Designing an antibody against an AraC family regulator

The target is an AraC family transcriptional regulator from a Bacteroidales bacterium: MSQLIKQNTGKSVNEWIEDYVMLEAKALLKSTNMTIQQISDEMNFPSQSFFGKYFKRVKGISPREFKKT

The starting binder is an antibody Fv: VH: EVQLVESGPALVKPTQTLTLTCSFSGFSVSSSDAVVSWIRQPPGKALEWLALILELSGEDYITYSSSLKTRLTISKDTSKSQVVLTMTNMDPVDTATYYCARIQGYGDPEKITVGLWGRGTLVTVSS VL: QPVLTQPPSASGTPGQRVTISCSGSSSNSGRYSVSWYQQVPGTAPKLLIYGDSYRPSGVPDRFSGSKSATSASLAISGLQSEDEADYYCAALYVGLSIYEVFGGGTKLTVL

The two are predicted to dock like this:
């Protein structure tokens, strides 16, 4: 059972799925040399543009910006 | 009192496109908890997952079975509280009962699972 | 390519305890939980176990589930003739992608 689960109560199913999706996306951005396009494809997003907008909406900064922090 | 009901043709000819509709009562398919999947079962055979659709931050997120993804399209019609599945180029081997189902979380992400099934609709593919 | 493997059949006599295994490849490990479904022929599958070991309301406590790192098990104690059905394990994987996997099913015969 992950640490994230213990800290999040009352979430909808979609919100919990989003937490896992964001955890995976952040890990790929920080821990691999994959391009943004490769990450989008690997995570089955419909486009790099969709992934960028989604990530920025949730995290507040773009995937490219996050990778540099 | 969440309920799901599948509807569509009982008979489809080979090469035709199948369109199935999953109708909901007791919840909305909009940006809330609506994670919906389609599963099929050929007569006497195992359950086979086809596709799912959910919303992530206002956008539809869709995945398909890898073996069937070129033939499948799933979408939402929020005005009718429906999810629609299309499957192109039907063949007699696609004869199956088709189910829609809702994924539920049971208060814990480690418990996210297919919790509620529709009754199923039999689709026969024959000339 | 994730796969969940079940024995194709199982059997027992009334009153016995029967177990049905569900094993996966290493690619099925990680962020998923196992669920179990009972399917009486001609009907939709019914959820028996979710989250590896939890029973929804209305499922008798003689149905139990467990999971280890590479396999899961459904146990049926006090076997009854009404338990004759097909049983499926399943997992919803949430990680790099989101998808469902069903086992091949186990036909349980009550002798």
């Amino acid at each position: 059972m992950s640490q994230l689960i213990k800290q999040n109560t009352g979430k909808s199913v979609n919100e919990w799925i989003e937490d896992y999706v964001m955890l995976e996306a952040k890990a790929l951005l920080k821990s691999t040399n994959m391009t943004i396009q490769q990450i989008s494809d690997e995570m089955n997003f419909p486009s790099q543009s969709f992934f960028g907008k989604y990530f920025k909406r949730v995290k507040g900064i773009s995937p490219r910006e996050f990778k540099k922090t | 009192e969440v309920q799901l009901v599948e509807s569509g043709p009982a008979l489809v000819k080979p090469t035709q496109t199948l369109t199935l509709t999953c109708s909901f009562s007791g919840f909305s398919v909009s940006s809330s908890d609506a994670v919906v999947s389609w599963i099929r079962q050929p007569p006497g055979k195992a359950l086979e997952w086809l596709a799912l659709i959910l919303e992530l931050s206002g956008e539809d997120y869709i995945t398909y079975s890898s073996s069937l993804k070129t033939r499948l399209t799933i979408s939402k019609d929020t005005s009718k509280s429906q999810v629609v599945l299309t499957m192109t180029n039907m063949d007699p081997v696609d004869t199956a009962t088709y189910y829609c189902a809702r994924i539920q979380g049971y208060g814990d992400p480690e418990k996210i699972t297919v919790g509620l099934w529709g009754r199923g609709t039999l689709v026969t593919v024959s000339s | 390519q994730p796969v969940l493997t079940q024995p194709p059949s199982a059997s027992g006599t009334p009153g016995q305890r029967v177990t049905i295994s569900c094993s996966g490849s290493s690619s099925n490990s990680g962020r998923y939980s196992v669920s179990w479904y009972q399917q009486v022929p001609g009907t939709a599958p019914k959820l028996l176990i979710y989250g590896d070991s939890y029973r929804p309301s209305g499922v008798p406590d003689r149905f139990s589930g467990s999971k280890s790192a590479t396999s899961a098990s459904l146990a049926i104690s006090g076997l009854q003739s009404e338990d004759e059905a097909d049983y499926y394990c399943a997992a919803l994987y949430v990680g790099l992608s989101i998808y469902e996997v069903f086992g091949g099913g186990t036909k349980l015969t009550v002798l």

Binder residues carry HC or LC, for heavy or light chain, and are numbered sequentially along each. Unlabelled residues belong to the target.

The site is largely helical. It offers greasy side chains (Val13, Trp16, Ile17, Tyr20, Val21, Phe50, Tyr54), polar ones (Asn14, Glu18, Glu24, Arg57) and a loop carrying Asn44 and Phe45. All structures and outcomes here are computed, with no experimental confirmation. Each variant is built on the best design so far, called the reference.

How do HC tyrosine 61 to serine, HC aspartate 108 to tyrosine and LC leucine 96 to isoleucine rate together? Harmful, the prediction says. In CDR-H2, HC Tyr61 hydrogen-bonds to the Met43 backbone and lies against Asn44 and Phase-adjacent Phe45, while the short serine holds nothing steadily. HC Tyr108 gains Trp16, but the pose shifts, and LC residue 96 leaves Glu24 and Leu28 for Phe45 and Tyr54.

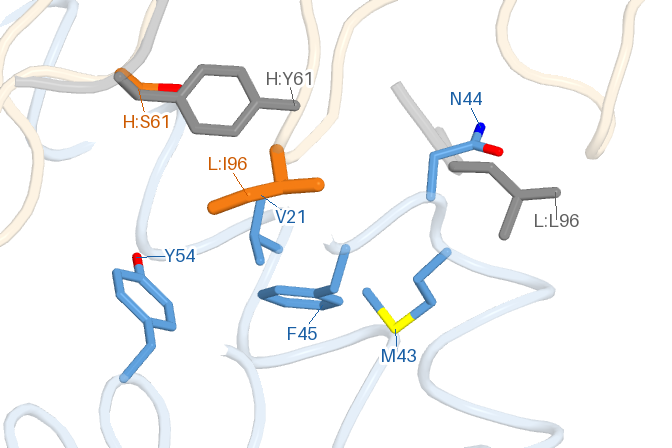
LC leucine 96 to isoleucine and HC tyrosine 61 to serine near Met43, Phe45 and Tyr54, with old side chains gray, new ones orange and target residues blue. Throughout, dashed lines are the polar contacts of just the one model drawn; a bond that most other predictions lack is treated as absent in the text.

What follows from HC leucine 56 to phenylalanine, tyrosine 61 to histidine and proline 109 to isoleucine? Weaker predicted engagement. HC His61 keeps the Met43 bond but loses Phe45, which HC Phe56 picks up while leaving Tyr54. HC Ile109 trades Tyr20 for Ile17. The binder shifts, and HC Ser57 loses its hydrogen bond to Glu18.

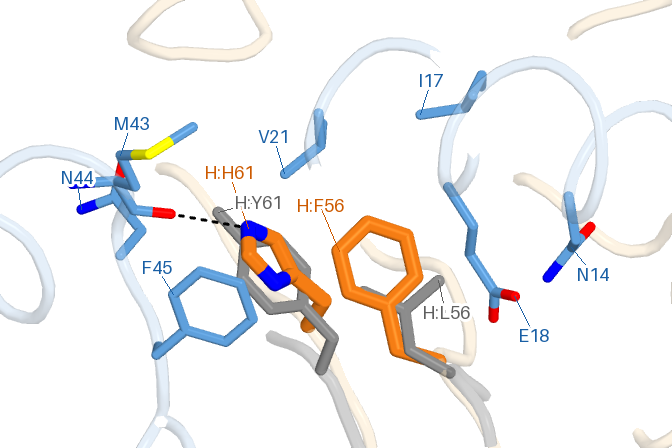
HC leucine 56 to phenylalanine and tyrosine 61 to histidine, with Glu18, Met43 and Phe45.

Do HC leucine 54 to isoleucine, HC tyrosine 61 to phenylalanine and LC serine 97 to tyrosine sacrifice binding strength? Yes, as modelled. HC Ile54 adds Asn14 to its Ile17 contact, and LC Tyr97 finds no steady partner. HC Phe61 rests on Phe45, Phe50 and Tyr54 but has no hydroxyl for the Met43 backbone, which may be part of the cost.

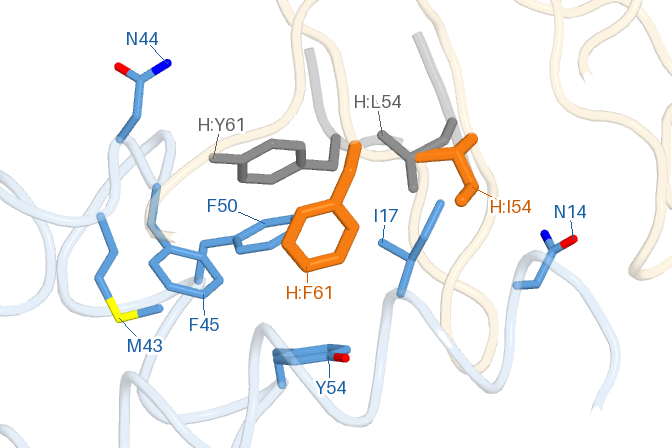
HC tyrosine 61 to phenylalanine and leucine 54 to isoleucine, with Ile17, Met43 and Phe45.

Would HC leucine 56 to methionine, glutamate 59 to isoleucine and isoleucine 103 to tryptophan bind more weakly or more strongly? More strongly, by prediction, and this becomes the reference. Flexible HC Met56 adds Val21 to Glu18 and Tyr54. HC Ile59 removes a charge beside Phe50 and also meets Tyr54. In CDR-H3, HC Trp103 reaches Ile17, where isoleucine only grazed Val13. Better coverage of greasy surface plausibly explains the shared gain.

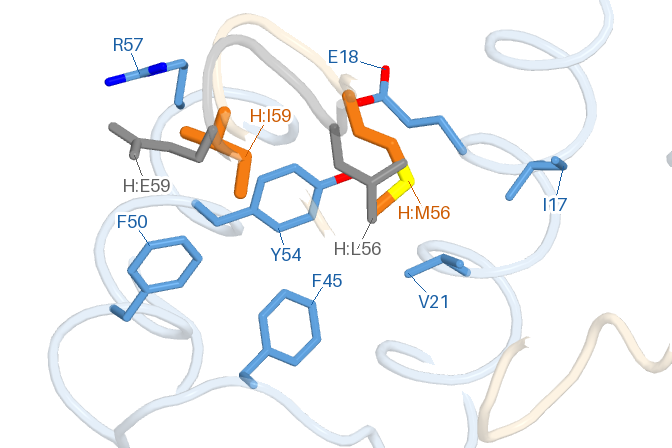
HC leucine 56 to methionine and glutamate 59 to isoleucine, with Val21, Phe50 and Tyr54.

What is the verdict on HC valine 35 to isoleucine, HC tyrosine 61 to alanine and LC leucine 96 to alanine? Very harmful, according to the model, which cannot place the binder reliably. HC Val35 was peripheral. The alanines remove side chains that met the Met43 to Phe45 stretch, Glu24 and Leu28, perhaps loosening both footholds.

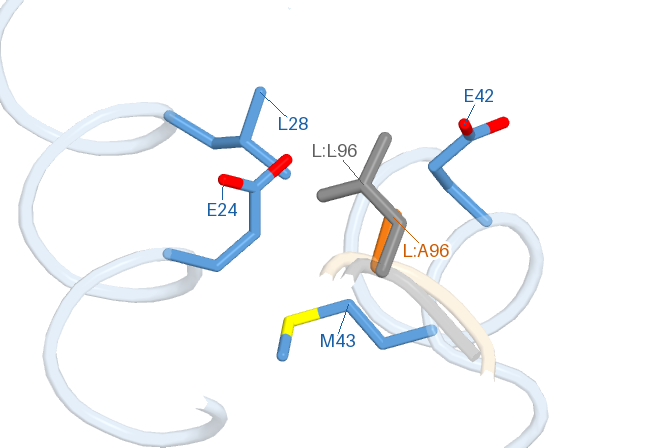
LC leucine 96 to alanine, with Glu24 and Leu28.

What do HC isoleucine 59 to lysine and glycine 105 to leucine mean for engagement? It is predicted to be far weaker, with no dependable pose. Lysine puts a charge where isoleucine met Phe50 and Tyr54, and leucine adds bulk where glycine skimmed Val13 and Trp16. Either could be responsible.

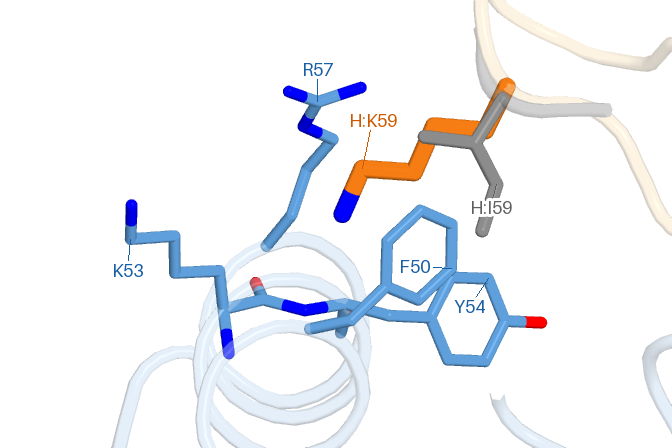
HC isoleucine 59 to lysine on the reference pose, with Phe50, Lys53, Tyr54 and Arg57.

Do HC valine 35 to asparagine and aspartate 108 to tryptophan cost strength? Yes, computed binding falls. Both old residues hardly touched the target, whereas HC Asn35 hydrogen-bonds to Asn14 and HC Trp108 meets Trp16 and Tyr20. But the pose moves, separating HC Leu54 from Asn14 and HC Ile112 from Trp16. The new contacts seem to come at the expense of existing ones.

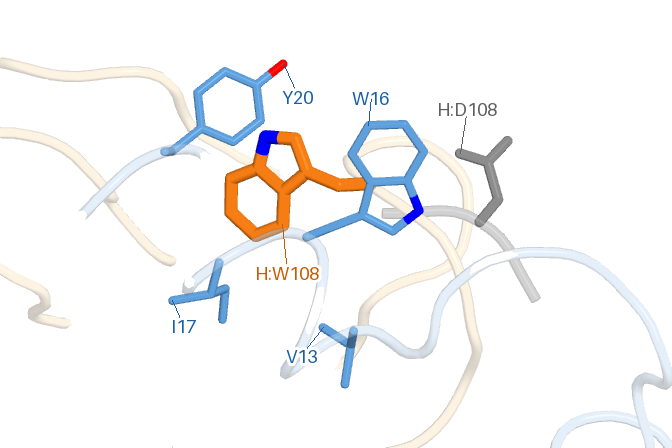
HC aspartate 108 to tryptophan, with Trp16 and Tyr20.

Does LC leucine 96 to valine weaken or strengthen binding? It strengthens predicted binding, giving a new reference. This CDR-L3 residue keeps Glu24 and Leu28 and adds Glu42. The mutation stands alone, so the credit is its own, and a compact side chain may simply fit this edge better.

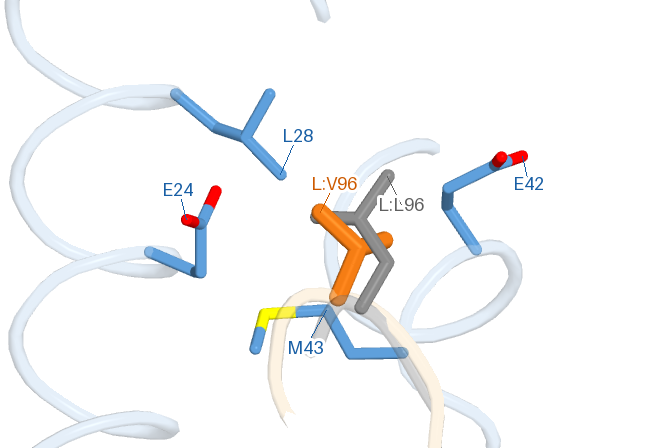
LC leucine 96 to valine, with Glu24, Leu28 and Glu42.

How do LC valine 94 to phenylalanine and isoleucine 98 to valine rate? Beneficial in the model, and both carry forward. LC Phe94 meets Ile17 and Tyr20 as valine did, presumably covering more of them with its ring. LC Val98 settles against Ile17, which isoleucine only brushed in the reference, although LC Val96 lets go of Leu28.

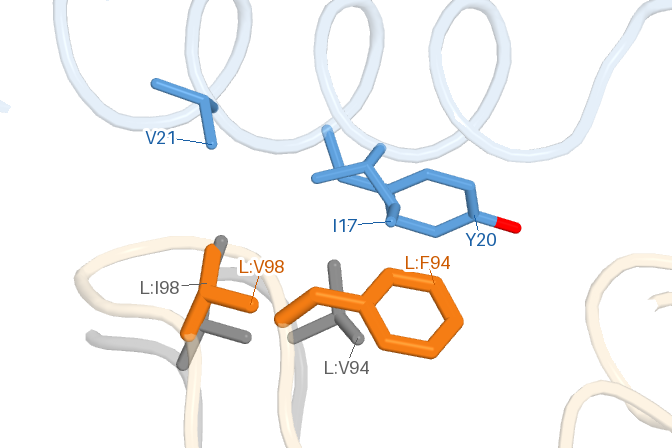
LC valine 94 to phenylalanine and isoleucine 98 to valine, with Ile17, Tyr20 and Val21.

What is the consequence of HC proline 109 to methionine? Much weaker expected engagement. Both residues lie against Trp16 and Tyr20, and the modest changes elsewhere do not explain the drop. Proline's rigid ring may hold CDR-H3 in shape, which would also fit the earlier variant with isoleucine here.

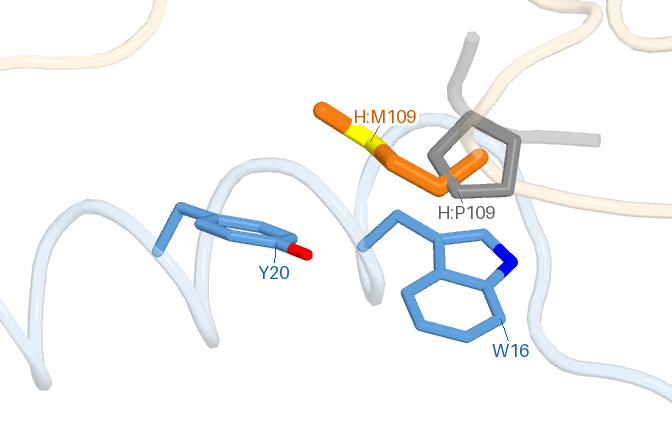
HC proline 109 to methionine, with Trp16 and Tyr20.

Is strength lost with HC serine 32 to glutamine, leucine 54 to tyrosine and glutamine 104 to methionine? Yes, a great deal, by prediction. In CDR-H1, HC Ser32 hydrogen-bonds to Ser12 and Asn14, while the longer glutamine makes no lasting contact. HC Tyr54 keeps Ile17 but loses Asn14, and HC residue 104 stays marginal. Extra bulk may disturb the close fit around Asn14.

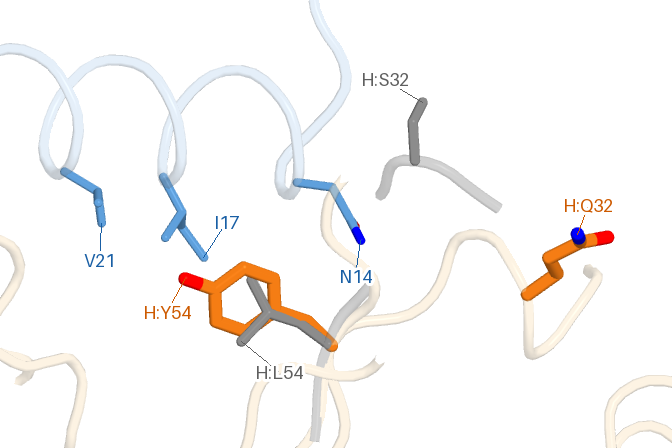
HC serine 32 to glutamine and leucine 54 to tyrosine, with Asn14 and Ile17.

Would HC serine 31 to threonine bind more weakly or more strongly? Neither: predicted binding is about equal, and the reference stays. Serine only grazed Asn14, and threonine has no steady partner. Neighboring HC Ser32 loses part of its bonding to Ser12 and Asn14, so not all of that network seems essential.

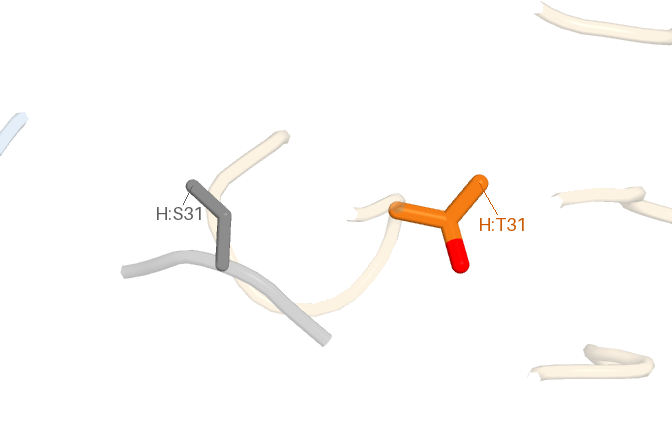
HC serine 31 to threonine, with no target residue close enough to draw.

How should we rate HC serine 32 to glutamine, aspartate 33 to proline and methionine 56 to arginine? As very harmful in the prediction, which yields no trustworthy pose. The variant again replaces the serine facing Asn14, constrains the backbone beside it, and puts a charge where methionine met Val21 and Tyr54. Their effects cannot be separated.

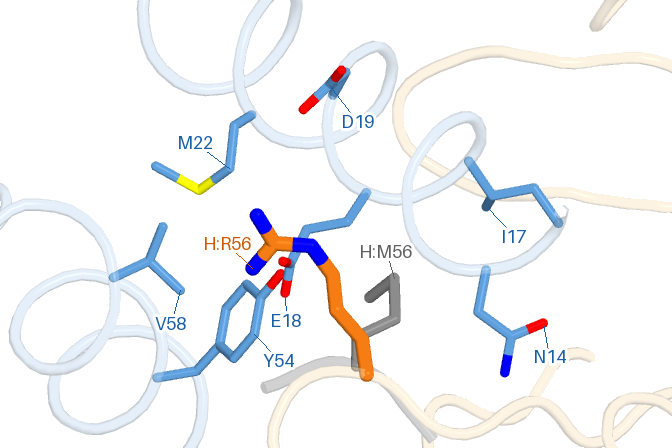
HC methionine 56 to arginine on the reference pose, with Glu18 and Tyr54.

What happens to engagement with HC serine 57 to tyrosine and LC valine 96 to alanine? It falls sharply in the model. HC Tyr57 keeps the backbone bonds to Glu18 and Arg57 and touches Tyr54 and Val58, but loses serine's side-chain bond to Glu18. LC Ala96 retains Glu24 and drops Glu42, so it may be too small.

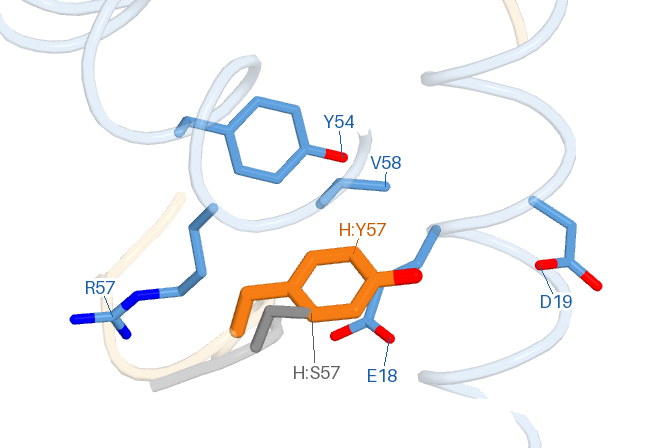
HC serine 57 to tyrosine, with Glu18, Tyr54, Arg57 and Val58.

Does LC serine 97 to threonine sacrifice strength? No, predicted strength is preserved, though the reference keeps serine. Both side chains offer a hydroxyl, and both hydrogen-bond to Asn44.

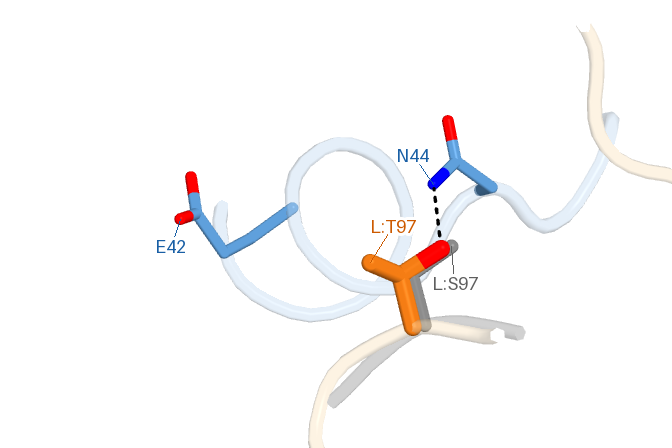
LC serine 97 to threonine, with Glu42 and Asn44.

The best design carries HC Met56, Ile59 and Trp103 with LC Phe94, Val96 and Val98. It has a confidently modelled interface and is predicted to bind far better than the start: VH: EVQLVESGPALVKPTQTLTLTCSFSGFSVSSSDAVVSWIRQPPGKALEWLALILEMSGIDYITYSSSLKTRLTISKDTSKSQVVLTMTNMDPVDTATYYCARWQGYGDPEKITVGLWGRGTLVTVSS VL: QPVLTQPPSASGTPGQRVTISCSGSSSNSGRYSVSWYQQVPGTAPKLLIYGDSYRPSGVPDRFSGSKSATSASLAISGLQSEDEADYYCAALYFGVSVYEVFGGGTKLTVL

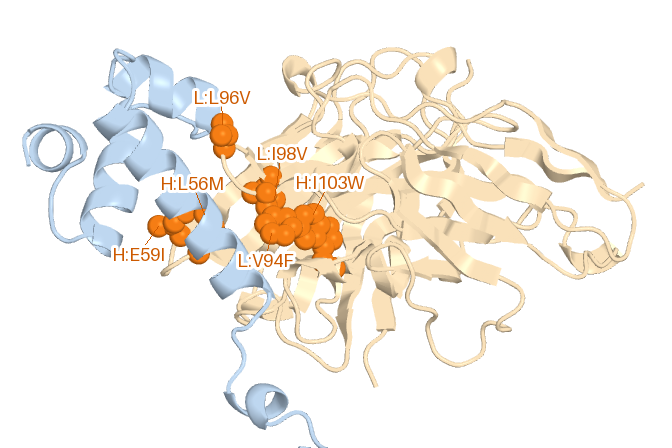
The final complex, with the target pale blue, the binder pale orange and mutated side chains as orange spheres.

The predictions favor hydrophobic coverage of the helices: HC Leu54, HC Trp103, LC Phe94 and LC Val98 around Ile17, HC Met56 by Val21, and HC Ile59 against Phe50 and Tyr54. The clearest single-mutation evidence supports rigid HC Pro109 against Trp16 and Tyr20, and compact LC Val96 by Glu24 and Glu42.

Around that core, they favor hydroxyl-bearing residues: HC Ser32 at Ser12 and Asn14, HC Ser57 at Glu18, HC Tyr61 at the Met43 backbone, and serine or threonine at LC 97 facing Asn44. They argue against replacing HC Tyr61, enlarging the HC 32 and 57 serines, placing positive charges at HC 56 or 59, an aromatic at HC 108, and alanine at LC 96, although each of these warnings comes from variants with several mutations.